User: A phenylalanine sits beside an aspartate in a loop of my target, the PEP-CTERM protein-sorting domain-containing protein from Niveibacterium. How does a 76-residue minibinder meet this site?

Target: MIRTLTLAGLIALLPATSFAAPITSADGWQTFYFGDTGSSWLDAPAFDDTALPSHFELTLDHAALLQVTDGGFAGDRFDVQVNGKHLGFTSTVAAGTDDLGLDFDAAYASTTHSHGSWLLAAGSYTITGTAADSAFGAGIGALRVAEVPEPSSLAMLLGGLGLLGATRFARKR

Starting binder: QEKKEKKEKRLLQKEYIKRFIKLMEEDLKEKGVPFNLAEILSDDDDDDDDDVDIDNMSYDELLKLAKKLWKFYKQQ

Folding the sequences together gives this model.
Amino acid sequence: MIRTLTLAGLIALLPATSFAAPITSADGWQTFYFGDTGSSWLDAPAFDDTALPSHFELTLDHAALLQVTDGGFAGDRFDVQVNGKHLGFTSTVAAGTDDLGLDFDAAYASTTHSHGSWLLAAGSYTITGTAADSAFGAGIGALRVAEVPEPSSLAMLLGGLGLLGATRFARKR
Amino acid sequence: QEKKEKKEKRLLQKEYIKRFIKLMEEDLKEKGVPFNLAEILSDDDDDDDDDVDIDNMSYDELLKLAKKLWKFYKQQ
């Protein structure tokens, strides 16, 4: 029986690093903090006057999912940026006292907590974000890299046909 | 001008801060790290009574405790 409290619990409150440390799917959920609506993600709680803007480096040798979730109390929402450009918002949810703490797996799977998922091609990325909504004026969220299931034969076939079609359509007629 | 919006915001932040303190306590206990909130809140060897009641603390008191506990927690 594996409790899994070891790595996940340690990482959940203390981000491993906010300074350009590349993360992979093996690293699991990486925490960030935030303050009021509009604030940048931080590497420490907003009340810590040494907190710095948080950013996460990804180096992907294949396509993977970037997943982001709110934790703690429900109602927060994030504006996620990749390489300084808006990628998308996590889902809109009602504010409330549903509290999932640091159980980011449960939060990501829930309908009560804001989350999102985006496919990224192979490449190098810097991920940042802001609190688009901060229902309590402070909070904790997390992001991770998730593996895409192995392509099926159909997905690989469609991918091949899509590349051929995209080159014809991309030439713009 | 409404100070009521600021008061309501502090009330919500107070609940968040109390919860964050409890999360740090739970993690420290799970890791077997000894700590005493009264000692952490007091910088010196003042009264180290373990009777710290976060549910009866003001926002400013909770914020002070959270900052000091966070500093302690980061070093663990």
């Amino acid at each position: 029986m594996i409790r899994t409290l070891t790595l996940a619990g340690l990482i959940a409150l203390l981000p491993a690093t906010s300074f350009a440390a590349p993360i992979t799917s093996a690293d699991g959920w990486q925490t960030f903090y935030f303050g009021d609506t509009g604030s940048s993600w931080l590497d420490a709680p907003a009340f810590d006057d040494t907190a710095l803007p948080s950013h996460f480096e990804l180096t992907l040798d294949h396509a993977a999912l970037l997943q982001v979730t709110d934790g703690g109390f429900a109602g927060d929402r994030f504006d996620v940026q990749v390489n300084g450009k808006h990628l998308g918002f996590t889902s809109t949810v009602a504010a409330g006292t549903d509290d999932l703490g640091l159980d980011f797996d449960a939060a990501y799977a829930s309908t009560t907590h804001s989350h999102g998922s985006w496919l990224l091609a192979a490449g190098s990325y810097t991920i940042t974000g802001t609190a688009a909504d901060s229902a309590f004026g402070a909070g904790i969220g997390a992001l991770r890299v998730a593996e895409v299931p192995e392509p099926s034969s159909l997905a690989m076939l469609l991918g091949g046909l899509g590349l051929l079609g995209a080159t014809r359509f991309a030439r713009k007629r | 001008q409404e100070k009521k919006e600021k008061k309501e915001k502090r009330l919500l932040q107070k609940e968040y801060i109390k919860r964050f303190i409890k999360l740090m306590e739970e993690d420290l206990k799970e890791k077997g790290v000894p700590f005493n909130l009264a000692e952490i809140l007091s910088d010196d060897d003042d009264d180290d009574d373990d009777d710290v009641d976060i549910d009866n603390m003001s926002y400013d008191e909770l914020l002070k405790l959270a900052k000091k506990l966070w500093k302690f927690y980061k070093q663990q």

Advisor: That residue, target Phe47, lies against the binder's first and third helices. The first also reaches target Phe73, Asp99 and the stretch from Phe136 to Ile140. All structures and binding effects here are model predictions, and experiments might disagree.

User: Binder Gln13 grazes target Asp36, Phe136 and Gly137, while binder Ala66 and Lys67 rest on Phe47. Is it correct that the Q13T, A66T, K67Y variant outperforms the starting binder?

Advisor: Incorrect; it is predicted to do far worse, with no reliable pose. Bulkier side chains may crowd Phe47, but no replacement is tested alone.

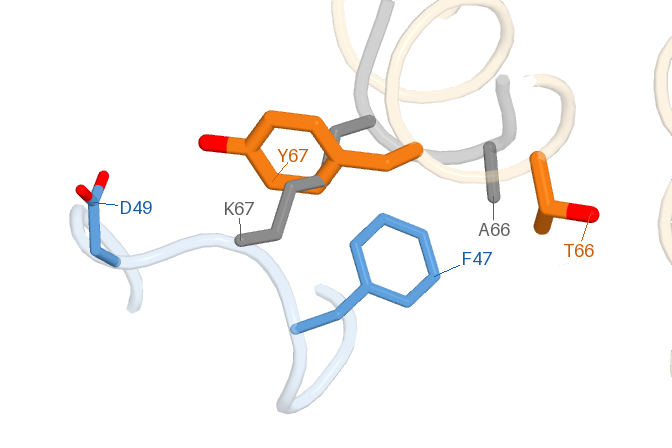
K67Y and A66T, overlaid on the earlier pose near target Phe47 and Asp49, with old side chains gray, new ones orange and target residues blue. In every panel, a dashed line is a polar contact in that particular model; the discussion ignores those that don't recur across predictions.

User: Binder Arg19 touches target Phe73 and forms a salt bridge with Asp99; binder Glu30 brushes Leu5. Do R19E and E30R reduce binding?

Advisor: Yes, predicted binding falls. Arg30 finds no steady partner. Glu19 keeps both neighbours but puts a negative charge beside Asp99, probably causing repulsion.

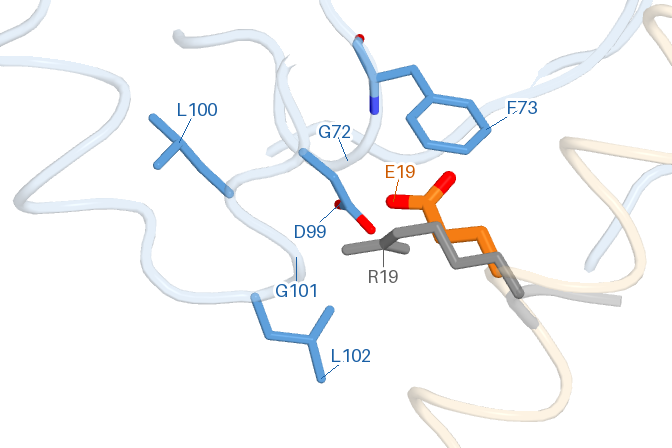
R19E near target Phe73 and Asp99.

User: Binder Tyr16 lies on target Ala138 and Gly139. What is the net effect of Y16D with R19S, at that same arginine?

Advisor: A predicted loss, with no dependable pose. Two small polar residues probably leave this largely nonpolar surface uncovered.

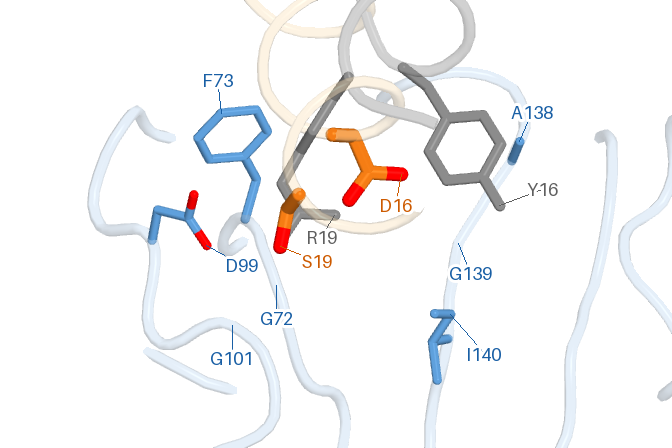
Y16D and R19S near target Phe73, Asp99, Ala138 and Gly139.

User: At those same positions, is it correct that Y16F with R19M outperforms the starting binder?

Advisor: Correct; it is predicted to bind better and becomes the parent sequence, the base for further replacements. Phe16 keeps the tyrosine's contacts and adds target Ile140. Met19 stays on Phe73 without the salt bridge, and binder Leu23 gains target Leu13. Nonpolar packing seems to outweigh the lost charge pair, though the replacements share the credit.

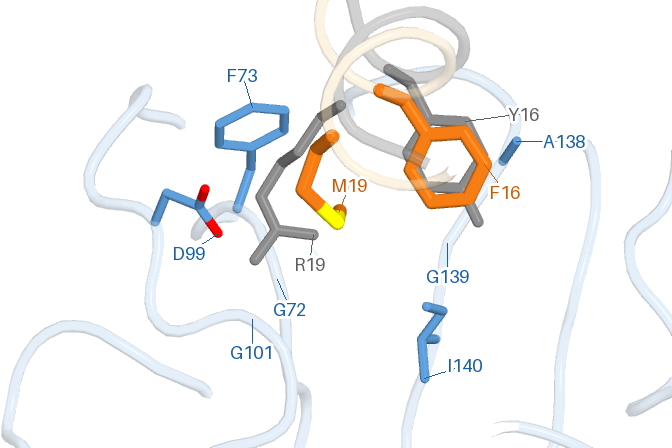
Y16F and R19M near target Phe73, Asp99, Ala138 and Ile140.

User: Binder Gln13 is barely engaged, Leu23 touches target Leu13 and Leu102, and binder Lys74 pairs with target Asp48. Do Q13F, L23I and K74R reduce binding?

Advisor: No, predicted binding rises, and all three enter the parent sequence. Phe13 covers target Gly137 and Ala138, Ile23 meets Gly101 and Leu102, and Arg74 keeps the salt bridge. The pose shifts, with binder Phe16 trading target Ile140 for Phe47. A flat ring plausibly suits glycine and alanine, which leave the backbone accessible, but its contribution is not isolated.

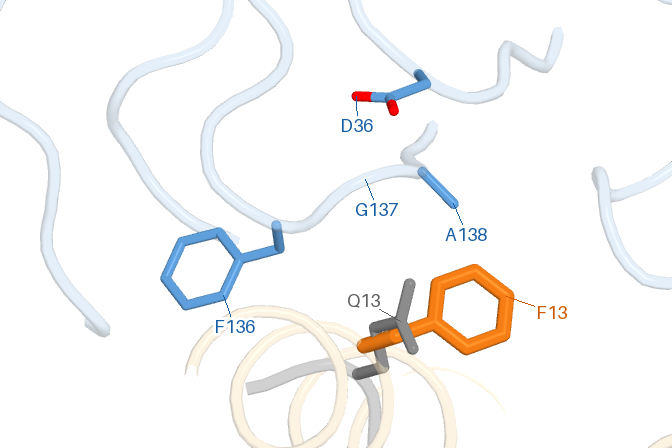
Q13F near target Phe136, Gly137 and Ala138.

User: Binder Trp70 contacts target Ala44, Pro45, Phe47 and Asp48, hydrogen bonding to the last. What is the net effect of W70N with I23M, at the isoleucine on Gly101 and Leu102?

Advisor: A large predicted loss. The pose moves, and Met23 adds target Ile140. Asn70 retains Phe47 and the hydrogen bond but loses the other packing, suggesting that tryptophan's broad ring matters.

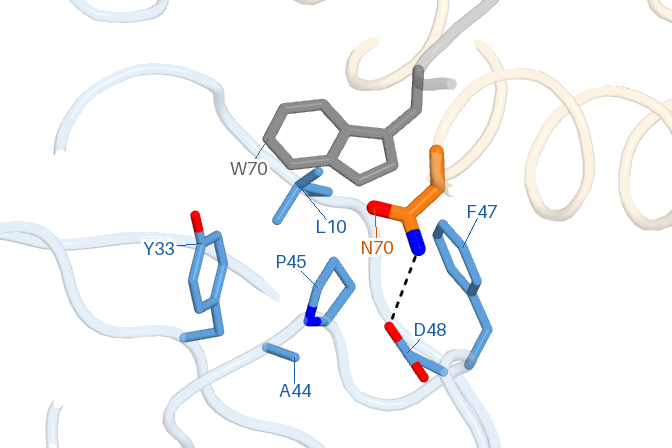
W70N near target Ala44, Pro45, Phe47 and Asp48.

User: Binder Lys22 grazes target Asp99, and binder Glu26 has no steady contact. Is it correct that K22R with E26K outperforms the parent sequence?

Advisor: Correct; predicted binding improves, and both are carried forward. Arg22 only brushes target Phe73, and Lys26 stays unengaged. Binder Met19 gains Asp99, while binder Phe20 loses Tyr33. These contacts explain little, though extra positive charge may suit the acidic site.

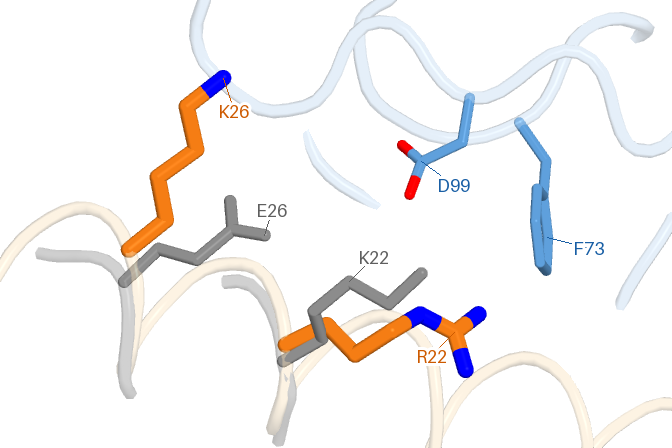
K22R and E26K near target Phe73 and Asp99.

User: Binder Phe16 spans target Phe47, Ala138 and Gly139; binder Ile23 and Asp27 both touch Leu102. Do F16T, I23V and D27Y reduce binding?

Advisor: Yes, sharply, in the prediction. Thr16 hydrogen bonds to the backbone of target Phe136 but lets go of Phe47 and Gly139. Val23 adds Ile140, and Tyr27 has no lasting contact. The new bond probably cannot replace the ring's coverage.

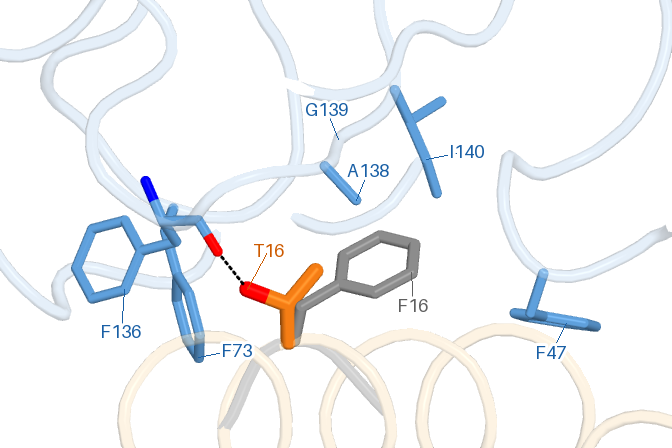
F16T near target Phe47, Phe136, Ala138 and Gly139.

User: Binder Phe20 sits against target Pro45, Phe47 and Ile140; binder Lys6 and Asp49 have no steady partners. What is the net effect of K6E, F20M and D49L?

Advisor: Essentially none is predicted, so the parent sequence stays. Glu6 and Leu49 remain unengaged. Met20 keeps all three contacts, suggesting that a flexible nonpolar chain can fill this space.

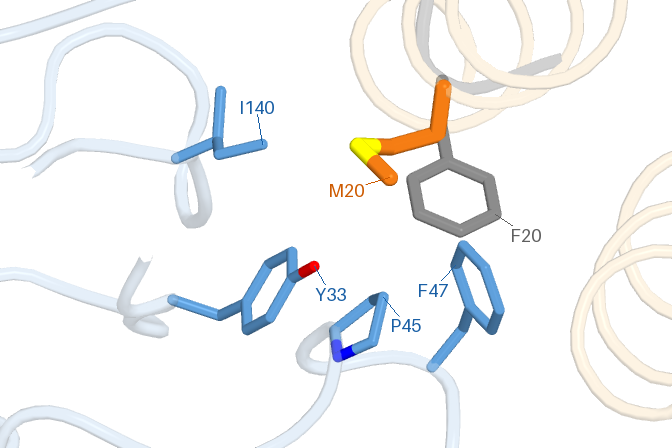
F20M near target Pro45, Phe47 and Ile140.

User: Binder Glu15 touches target Phe136, and binder Asn36 has no steady contact. Is it correct that E15L and N36S, together with F20M, outperform the parent sequence?

Advisor: Incorrect; predicted performance is on par. Leu15 still touches Phe136, Ser36 stays unengaged, and Met20 holds Pro45 and Phe47 but not Ile140. Binder Lys67 gains a salt bridge to target Asp49, without net benefit.

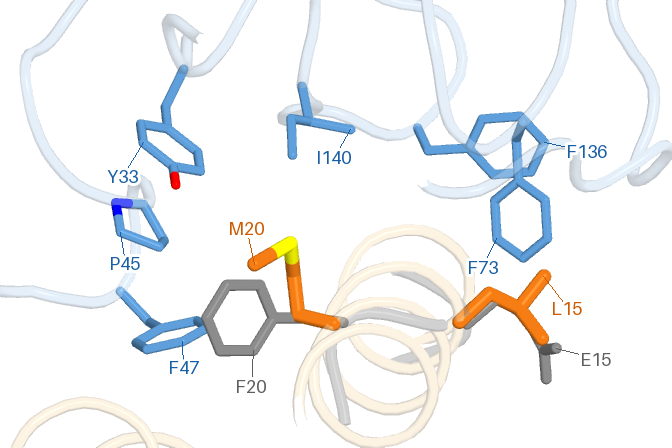
F20M and E15L near target Pro45, Phe47 and Phe136.

User: Neither binder Asp50, in a loop, nor Leu62, in the third helix, steadily touches the target. Do D50E and L62V reduce binding?

Advisor: Yes, modelled binding drops. Neither new residue engages the target, but binder Met19 loses Asp99 and binder Asp27 loses Leu102, while other contacts form. The cause is unclear; valine, a poorer helix former, may disturb the fold.

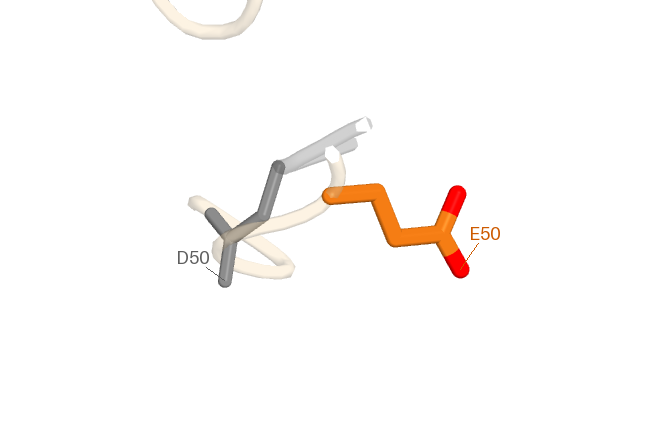
D50E, with the old binder overlaid on the new pose and no target residue close enough to draw.

User: Binder Leu12 rests on target Phe136, and binder Phe16 and Phe20 both touch Phe47. What is the net effect of L12A, F16D and F20L?

Advisor: A large predicted loss. Ala12 hardly reaches Phe136, and Leu20 keeps only Phe47. Asp16 touches Phe136 and hydrogen bonds to the Ala138 backbone, but loses Phe47. Thinner nonpolar packing along the helix is the likely cause.

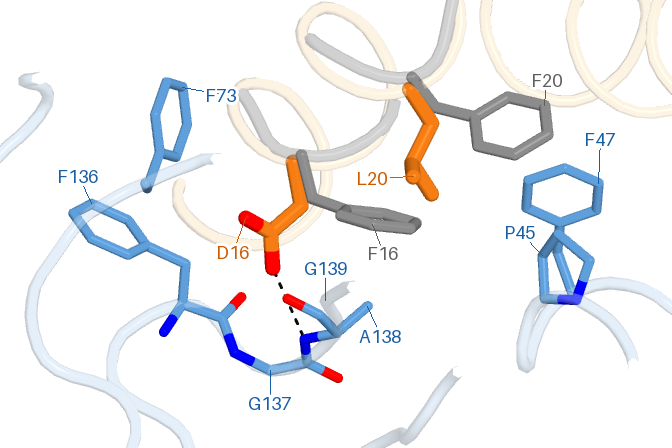
F16D and F20L near target Phe47, Phe136 and Ala138.

User: Returning to binder Glu15 on target Phe136 and binder Phe20 on the Phe47 loop, is it correct that E15L and F20M alone outperform the parent sequence?

Advisor: Incorrect; they are predicted to match it. Leu15 again meets Phe136, and Met20 meets Pro45 and Phe47, so the earlier N36S apparently makes little difference.

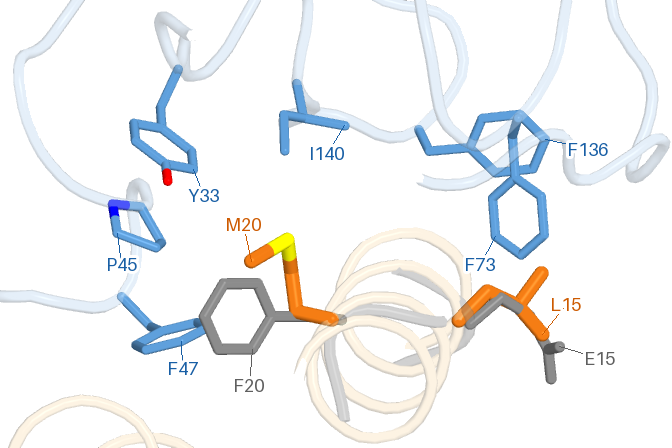
F20M and E15L near target Pro45, Phe47 and Phe136.

User: Binder Leu63, like Phe16, leans on target Phe47. Do F16L and L63S reduce binding?

Advisor: Yes, the predicted drop is large, and no convincing pose emerges. Shrinking two neighbours of Phe47 probably loosens the grip on it.

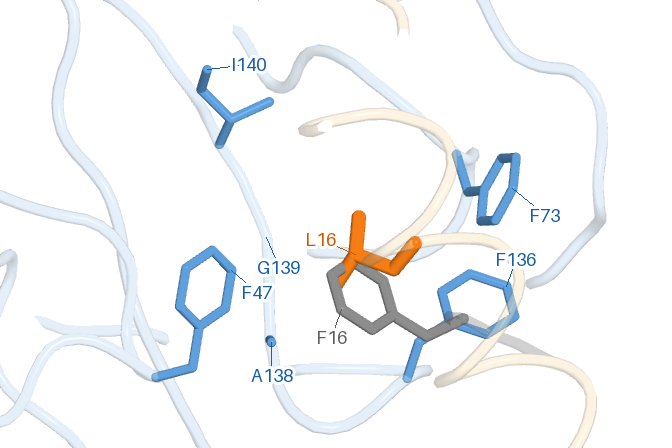
F16L near target Phe47, Ala138 and Gly139.

User: Binder Arg22 brushes target Phe73, Ile23 meets Gly101 and Leu102, and Arg74 pairs with Asp48. What is the net effect of R22Q, I23D and R74Q?

Advisor: About none is predicted. Both glutamines lack steady contacts, and Asp23 touches Gly101 while nearing the like-charged Asp99. New packing of binder Met19 on target Ile140 and binder Met24 on Leu102 may compensate.

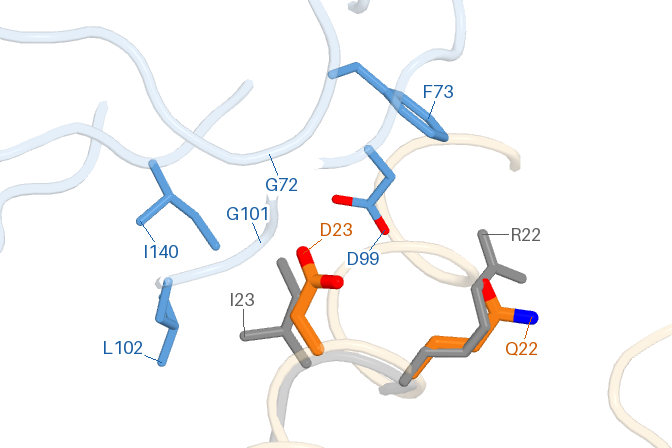
I23D and R22Q near target Phe73, Asp99, Gly101 and Leu102.

User: Binder Phe16 and Ala66 touch target Phe47, and binder Ile23 touches Gly101 and Leu102. Is it correct that F16L, I23V and A66N outperform the parent sequence?

Advisor: Incorrect; the variant is predicted to do far worse and has no trustworthy pose. Losing the ring at 16 and crowding Phe47 with asparagine could both contribute.

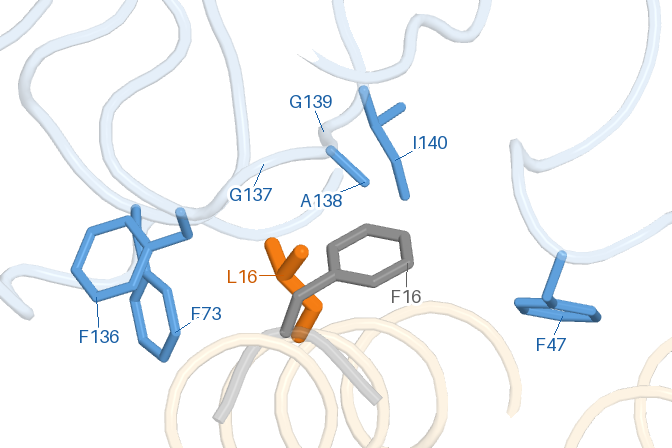
F16L, overlaid on the earlier pose near target Phe47, Ala138 and Gly139.

User: Which design comes out best?

Advisor: The parent sequence carrying Q13F, Y16F, R19M, K22R, L23I, E26K and K74R. It has a confidently modelled interface and is predicted to bind far better than the starting binder.

Final binder: QEKKEKKEKRLLFKEFIKMFIRIMEKDLKEKGVPFNLAEILSDDDDDDDDDVDIDNMSYDELLKLAKKLWKFYRQQ

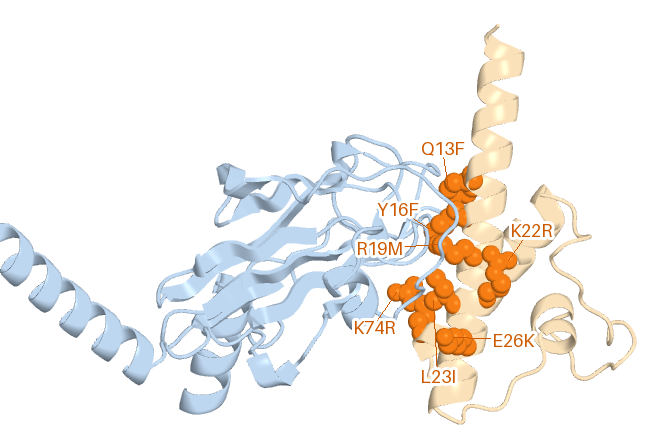
The whole final complex, with the target pale blue, the binder pale orange and side chains that differ from the start as orange spheres.

User: What does this target want from a binder?

Advisor: The predictions favor nonpolar cover around target Phe47: an aromatic ring at binder position 16, phenylalanine or methionine at 20, and Leu63, Ala66, Lys67 and Trp70 retained. Along the first helix, they favor Leu12 on target Phe136, Phe13 over Gly137 and Ala138, and Met19 on Phe73. Binder positions 15, 22, 23 and 74 appear more forgiving, and the salt bridge to target Asp48 seems dispensable.

They disfavor losing the ring at 16 or 70, enlarging Ala66, shrinking Leu63, and putting an acid at 19 beside target Asp99. Every variant combines replacements, so these preferences for individual positions remain inferences.